A protein surface that mixes charged and hydrophobic groups poses a difficult chemical problem, because a binder must cover the nonpolar parts while compensating every polar group from which it displaces water. The site considered here, formed mainly by helices and strands of the TnsA endonuclease from Cyanophyceae, was such a surface, and the binder was a nanobody (VHH).

The target sequence was: MAIGVRRITNIGTKKVIGKFPSMKMNTIIWWESQIERDYIYLLEIDPSVESYKGQPFKIHYTLRGSCRSYTPDFWVTRPDRQQVVEVKPASKFNDASNIDKWRHIAVWCEEQNMEFMVVTDVMIRQQPKLDNIKLLYKYARTPLTIQNYLDCQRYFISVSSIPLNDACLDLKKLGIEKSILFKLLYFGLIEIDLTQPITANSLIKLSPNPGNFQSLIS

The starting nanobody was: QVQLQESGGGLVQPGGSLRLSCAASGGTFSDSWMSWVRQAPGEGREWVSSIYLSDGETFYADSVKGRFTIARDNVKNTLYLLMDSLKSDDTAVYYCAKNDNVIRFNYYDHWGQGTQVTVSS

Structure prediction before any mutation:
Amino acid sequence: MAIGVRRITNIGTKKVIGKFPSMKMNTIIWWESQIERDYIYLLEIDPSVESYKGQPFKIHYTLRGSCRSYTPDFWVTRPDRQQVVEVKPASKFNDASNIDKWRHIAVWCEEQNMEFMVVTDVMIRQQPKLDNIKLLYKYARTPLTIQNYLDCQRYFISVSSIPLNDACLDLKKLGIEKSILFKLLYFGLIEIDLTQPITANSLIKLSPNPGNFQSLIS
Amino acid sequence: QVQLQESGGGLVQPGGSLRLSCAASGGTFSDSWMSWVRQAPGEGREWVSSIYLSDGETFYADSVKGRFTIARDNVKNTLYLLMDSLKSDDTAVYYCAKNDNVIRFNYYDHWGQGTQVTVSS
Repeated sequence: MAIGVRRITNIGTKKVIGKFPSMKMNTIIWWESQIERDYIYLLEIDPSVESYKGQPFKIHYTLRGSCRSYTPDFWVTRPDRQQVVEVKPASKFNDASNIDKWRHIAVWCEEQNMEFMVVTDVMIRQQPKLDNIKLLYKYARTPLTIQNYLDCQRYFISVSSIPLNDACLDLKKLGIEKSILFKLLYFGLIEIDLTQPITANSLIKLSPNPGNFQSLIS
Repeated sequence: QVQLQESGGGLVQPGGSLRLSCAASGGTFSDSWMSWVRQAPGEGREWVSSIYLSDGETFYADSVKGRFTIARDNVKNTLYLLMDSLKSDDTAVYYCAKNDNVIRFNYYDHWGQGTQVTVSS
């Protein structure tokens, strides 16, 4: 018998359940903490993440003669590996009860040829990178025409590294609004250093390894 | 930088025994998760056994339980795999692997070059 529906509210509880409308997965990804939500932003923008799933399956293991179960926070697929991921506050990472559990989960993952990792808020919430990703994500769904794409590509081929504001002004003369540029920054056609604050003076340039952006054209 | 060197492989008949050794140098041997991983020709890597060096807790793949024993010598910085009742499908290159990462539990930062074990009549 399935144990019932999770009872989580947003009114002052220790857990928050929410929705992330993923472009990469074309579905809703459910999260149970703000740290998990922040991690989803990292998975979503990372081009080496082919797919990911929240609360993907239940793992059953035996610890000191007792049957236990565990549901990972995420299952992440990359070209060369699959990862089972637990998201945990750094303050709780070293609890002795967790270490024994993590060893057994790691053994289960070994049998499945999967990697097991625990990521913490310290690793996830590296700023300004996380805030920059959230900012750019707001533009990820901006409509992009083939003409806008080709005009941007031609423009950035003609320049080397250029300040963001200068590019915005030049592209506006071509009828291309800032929202298009920020979409291209999010998807990596145009590169920007996400480890620094995004400002008018941020240097941007055409990516030397552009992916297939045709799927982004509407 | 951590270096791992396996030894003790060879040719053995079915039902025979071997002891593999992995000498570790250039790093902290304690507080590590170490493993034996094998790879047969034309196949992917297969996890064999692991040990947590600080307290000696051991783990085994179902395919080797009861036949293989992992052990460590923290004084000599050496990991062992005692293999008994060897079968032909134990034929593989055996790698020693070490995890020094505190967040990636069955991820290995360091690998040896491997030692060949061949079980044939």

Residues were numbered sequentially along each chain, not by an antibody convention. Each round made one mutation in the parent sequence, meaning the best design up to that point, and was judged against it. All structures and binding effects were computed estimates that experiments would have to confirm.

## Round 1: W33R

The modeled complex suggested that W33R, in CDR1, tightened binding relative to the parent sequence. Trp33 had rested against the target's Arg103 and Val107, whereas Arg33 formed a salt bridge with Glu110, further along that helix. Charge pairing was apparently worth more here than the aromatic packing it replaced, and the mutation was carried forward.

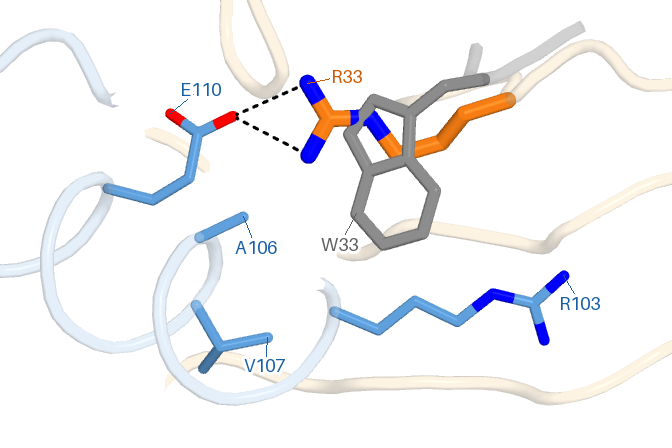
W33R is shown with the old side chain in gray, the new one in orange, and target residues Arg103, Ala106, Val107 and Glu110 in blue. The close-ups each come from a single predicted structure, whose polar contacts are dashed; the discussion ignores those that don't recur across predictions.

## Round 2: D55Q

Binding under D55Q, in CDR2, was predicted to be severely impaired. Asp55 had formed a salt bridge with the target's Arg103, which the neutral glutamine could only hydrogen-bond to and lie against. The binder's Glu57 also lost its salt bridge to that arginine, and Phe59 its packing against it. The aspartate therefore seemed to organize a wider set of contacts, and it was retained.

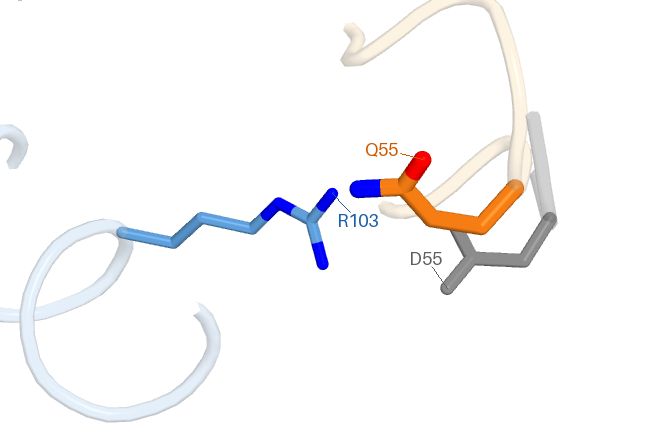
D55Q is shown beside the target's Arg103.

## Round 3: R104S

No appreciable effect on affinity was expected from R104S, in CDR3. Arg104 had paired with the target's Glu115 and lain against Met117, but had also been near the like-charged Arg81. Serine simply hydrogen-bonded to Glu115. Relief of repulsion may have offset the lost interactions, and the parent sequence stayed as it was.

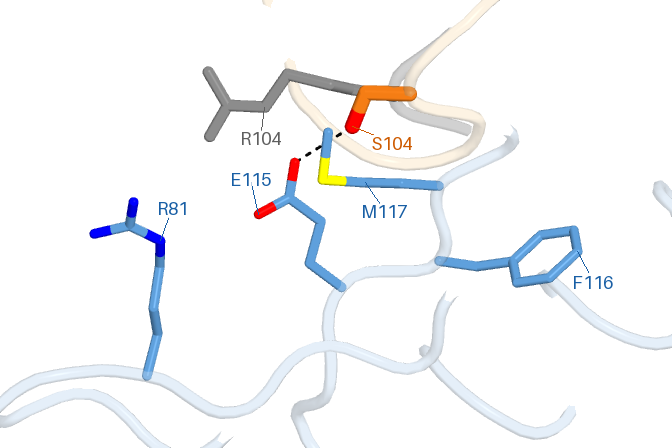
R104S is shown with target residues Arg81, Glu115, Phe116 and Met117.

## Round 4: D55W

For this binder, D55W was predicted to hinder binding greatly. Tryptophan removed the CDR2 carboxylate that had paired with the target's Arg103, and the variant could not be placed reliably, so no new contacts could be assigned. Bulk may have contributed, but loss of negative charge was the feature shared with D55Q. The mutation was discarded.

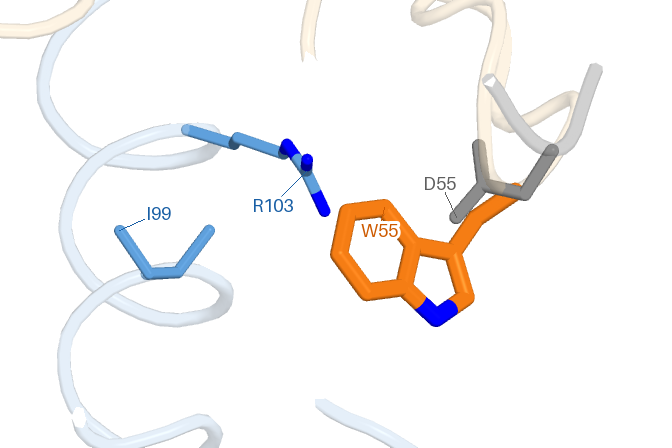
D55W is shown with target residues Ile99 and Arg103.

## Round 5: R33E

When the R33E variant was assessed, it was computed to bind far less strongly than the parent sequence. No dependable binding geometry emerged for it. Since Arg33 had paired with the target's Glu110, reversing the charge plausibly turned attraction into repulsion, consistent with arginine also outranking the neutral tryptophan. Arg33 was kept.

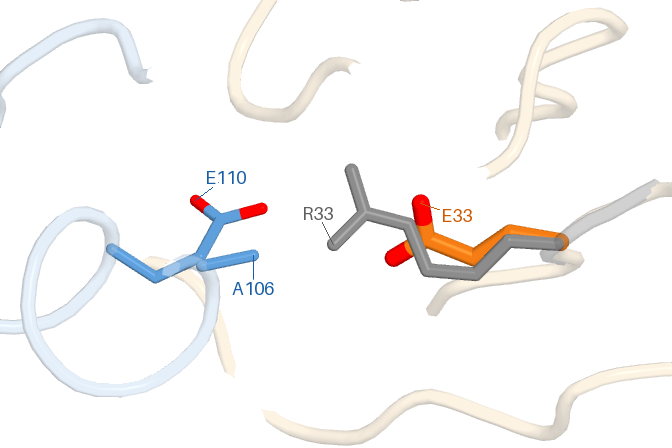
The R33E variant is laid onto the earlier design's pose, beside target residues Ala106 and Glu110.

## Round 6: E57D

With E57D, in CDR2, predicted binding held. Like glutamate, aspartate formed a salt bridge with the target's Arg103 while lying near the negatively charged Asp100. Shortening the side chain by a methylene group evidently left this balance intact, and the mutation was not adopted.

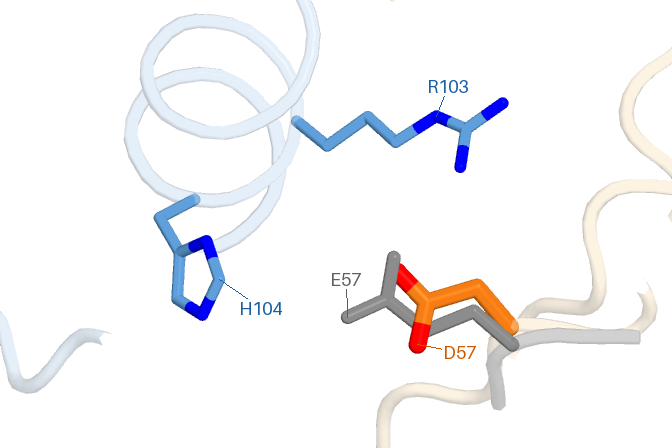
E57D is shown with target residues Arg103 and His104.

## Round 7: S54L

The modeled complex suggested that S54L, also in CDR2, left binding essentially unchanged. Ser54 had hydrogen-bonded to the target's Arg103, whereas leucine made no persistent contact. That bond appeared to contribute little, perhaps because water could replace it at small cost. The parent sequence kept its serine.

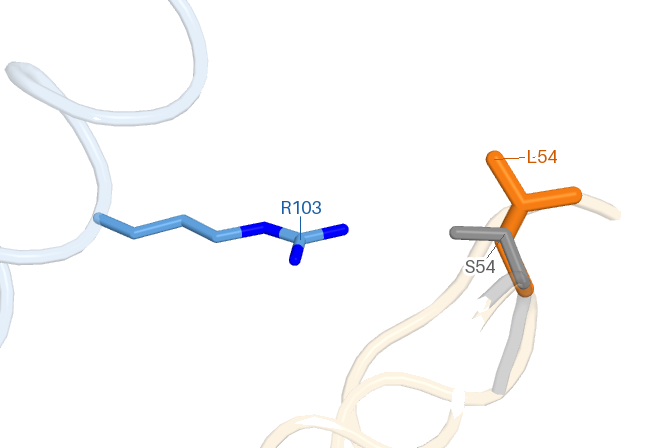
S54L is shown beside the target's Arg103.

## Round 8: I103Y

Binding under I103Y, in CDR3, was predicted to improve. The binder's Ile103 had contacted the target's Phe93 and Met123, with a main-chain hydrogen bond to Val118. Tyrosine preserved these interactions and also reached Thr120. The larger ring probably covered this patch more fully, outweighing the loss of packing between the binder's Phe105 and the target's Val118. I103Y joined W33R in the parent sequence.

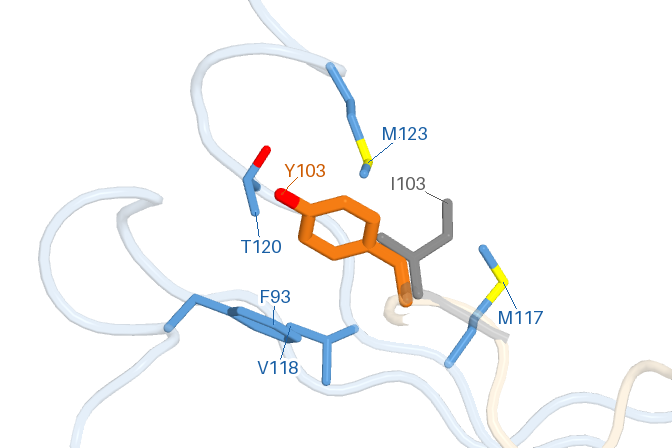
I103Y is shown with target residues Phe93, Met117, Val118, Thr120 and Met123.

## Round 9: F105Y

The expected effect of F105Y on affinity was negligible. In CDR3, Phe105 had nestled against the target's Trp102, Ala106 and Phe116, pairing its backbone with that of Phe116. Tyrosine did the same and additionally touched the target's Arg103. The site seemed to accommodate the hydroxyl without rewarding it, and phenylalanine remained.

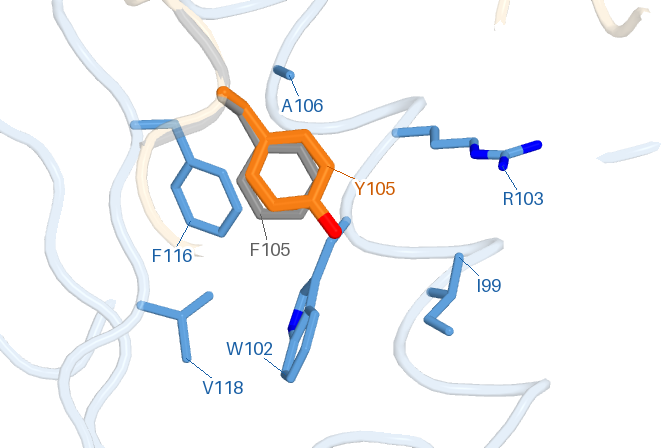
F105Y is shown with target residues including Trp102, Arg103, Ala106 and Phe116.

## Round 10: F59S

For this binder, F59S was predicted to be binding-neutral. The CDR2 phenylalanine had lain across the target's Arg103, His104 and Val107, while serine only grazed Val107. The contacts did not explain why so much packing could be removed without penalty. The mutation was not carried forward.

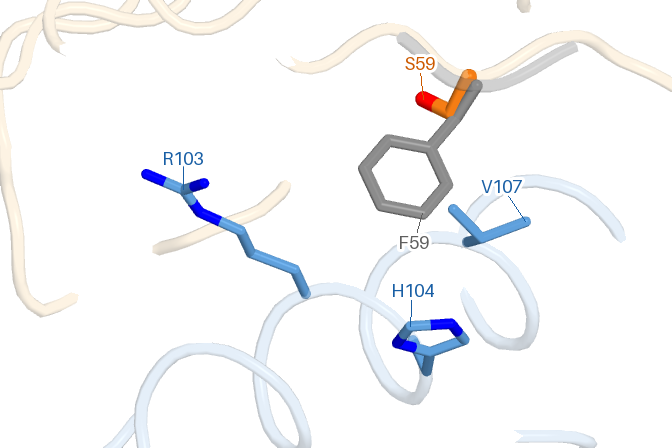
F59S is shown with target residues Arg103, His104 and Val107.

## Round 11: F105T

On assessment, the F105T variant was computed to bind less strongly than the parent sequence. Threonine kept the main-chain pairing with the target's Phe116, added a hydrogen bond to that backbone and still touched Ala106, but it no longer packed against Trp102 or Phe116. A small polar residue apparently could not replace nonpolar contact with these aromatics, and it was rejected.

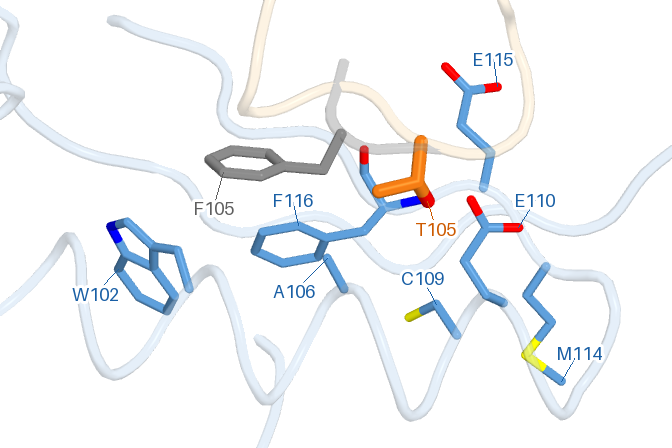
F105T is shown with target residues including Trp102, Ala106, Glu115 and Phe116.

## Round 12: Y108N

Predicted binding held steady after Y108N, in CDR3. Tyr108 had hydrogen-bonded to the target's Glu110, and the shorter asparagine found no lasting partner on the target. The bond thus seemed dispensable, although removing it brought no advantage and tyrosine was retained.

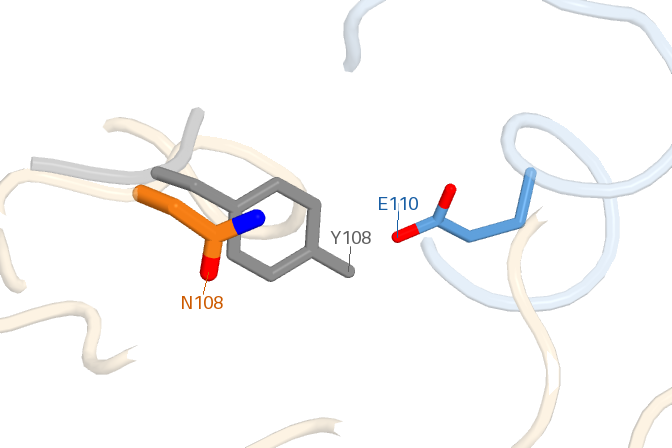
Y108N is shown beside the target's Glu110.

## Round 13: N106H

The modeled complex suggested that N106H, in CDR3, loosened binding. Asn106 had fitted against the target's Glu110 and Glu115 and hydrogen-bonded to the backbone of Met114. Histidine touched all of these residues, but its hydrogen bonds went to Glu110 and Asn113 instead. The amide's bond to the target backbone may have been the more valuable arrangement, and asparagine was kept.

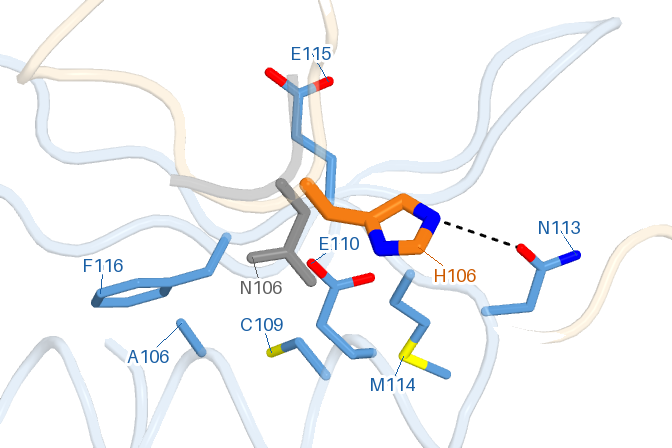
N106H is shown with target residues including Glu110, Asn113, Met114 and Glu115.

## Round 14: N106E

Binding under N106E was predicted to be greatly impaired. Glutamate gave up the asparagine's contacts, including the bond to the target's Met114, for backbone pairing with Phe116 and packing against Met117. The disturbance spread along CDR3, as the binder's Val102 left the target's Phe93 and Tyr103 lost its contacts with Val118 and Thr120. A longer, negative side chain between the target's Glu110 and Glu115 probably displaced the loop. The variant was discarded.

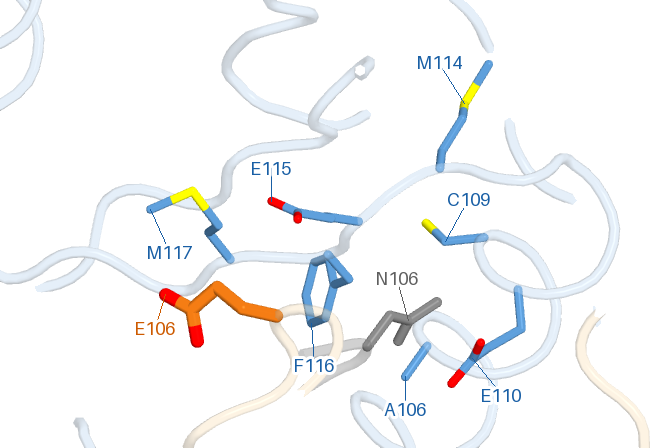
N106E is shown with target residues including Glu110, Met114, Glu115, Phe116 and Met117.

## Round 15: E57D

No real change in affinity was expected from E57D, now made in the parent sequence containing I103Y. Either acid again paired with the target's Arg103 and lay near Asp100. The tolerance of a shorter side chain therefore extended to this background, and Glu57 stayed.

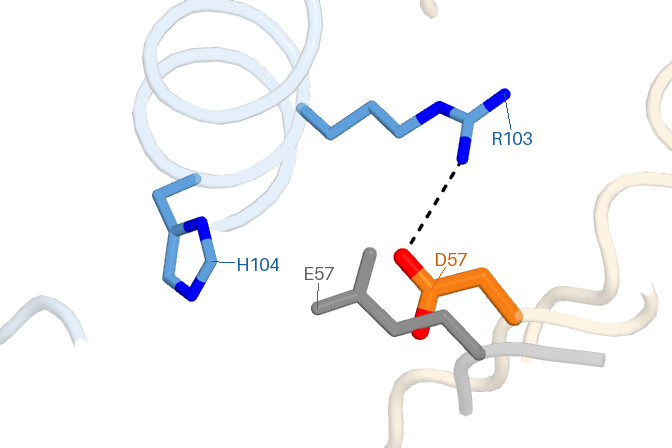
E57D is shown in the I103Y background with target residues Arg103 and His104.

## Round 16: Y52Q

For this binder, Y52Q, in CDR2, was computed to be binding-neutral. Glutamine leaned against the target's Arg103 as tyrosine had, while the binder's Phe105 and Tyr108 gained packing against the target's Val118 and Glu110, respectively. An aromatic ring seemed unnecessary at position 52, but the parent sequence was left unchanged.

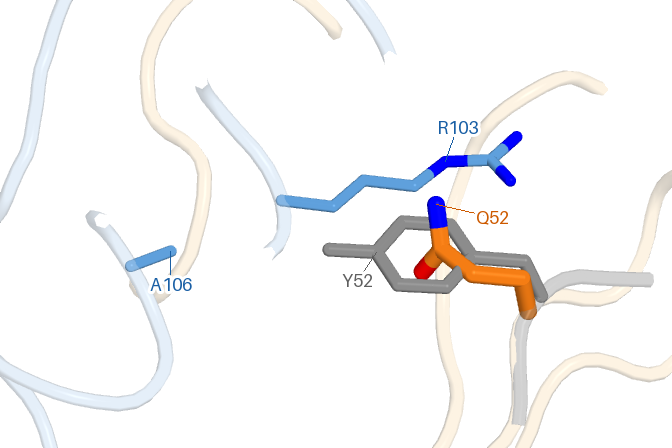
Y52Q is shown with target residues Arg103 and Ala106.

## Round 17: F105D

The F105D variant was predicted to bind far less strongly than the parent sequence. Aspartate lost both the packing against the target's Trp102, Ala106 and Phe116 and the backbone bond to Phe116, merely brushing Met117. The cost of burying a carboxylate among nonpolar groups probably drove it from the site. New contact between the binder's Tyr107 and the target's Glu115 did not compensate, and the mutation was rejected.

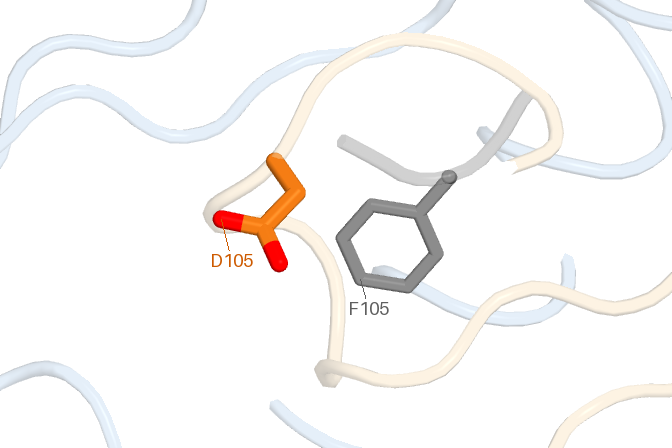
F105D is shown with the old binder laid onto the new pose and no target residue close enough to be drawn.

## Round 18: F105I

With F105I, modeled binding held. Isoleucine lost contact with the target's Ala106 but preserved the packing against Trp102 and Phe116 and the backbone bond to Phe116. Set beside the similarly branched threonine, it implied that sufficient hydrophobic bulk mattered more than aromaticity. Phe105 was retained.

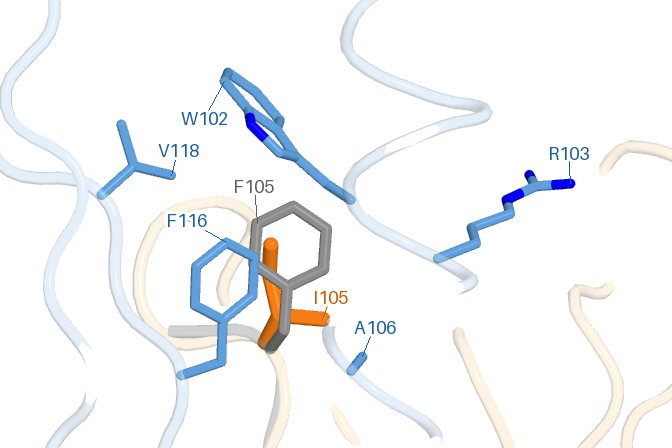
F105I is shown with target residues Trp102, Arg103, Ala106, Phe116 and Val118.

## The preferred design and the target's requirements

The best design carried W33R/I103Y and was predicted to bind far better than the starting nanobody, with moderate confidence in its modeled interface.

Its sequence was: QVQLQESGGGLVQPGGSLRLSCAASGGTFSDSRMSWVRQAPGEGREWVSSIYLSDGETFYADSVKGRFTIARDNVKNTLYLLMDSLKSDDTAVYYCAKNDNVYRFNYYDHWGQGTQVTVSS

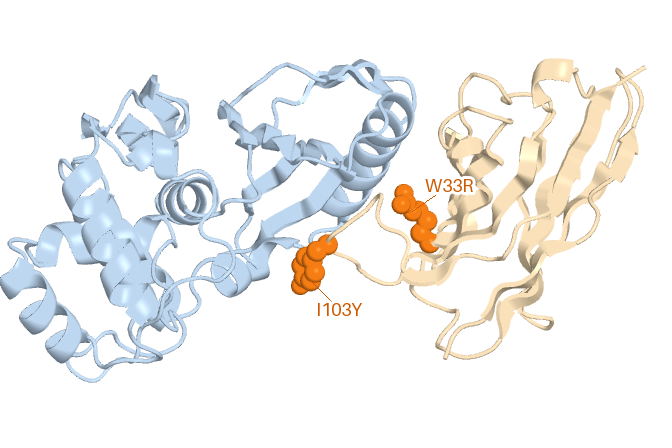
The whole final complex is shown with the target in pale blue, the binder in pale orange and the W33R/I103Y side chains as orange spheres.

The predictions favored a CDR3 aligned with the target strand containing Phe116 and Val118, held by backbone hydrogen bonds and side-chain packing. At binder position 103, tyrosine was preferred to isoleucine for covering the target's Phe93, Thr120 and Met123. Position 105 called for a substantial hydrophobic group against the target's Trp102 and Phe116, with phenylalanine, tyrosine and isoleucine about equivalent. Position 106 was best served by asparagine bonded to the target backbone at Met114.

Outside CDR3, the predictions favored complementary charge, with aspartate at binder position 55 facing the target's Arg103, and arginine at position 33. The latter's salt bridge to the target's Glu110 was not among the contacts of the final model, so that explanation remained tentative. Binder positions 52, 54, 57, 59, 104 and 108 each tolerated the substitution tried, although these were never combined. The changes to avoid, on the computed evidence, were an acid at position 33, 105 or 106, loss of the acid at 55, a small polar residue at 105, and histidine at 106.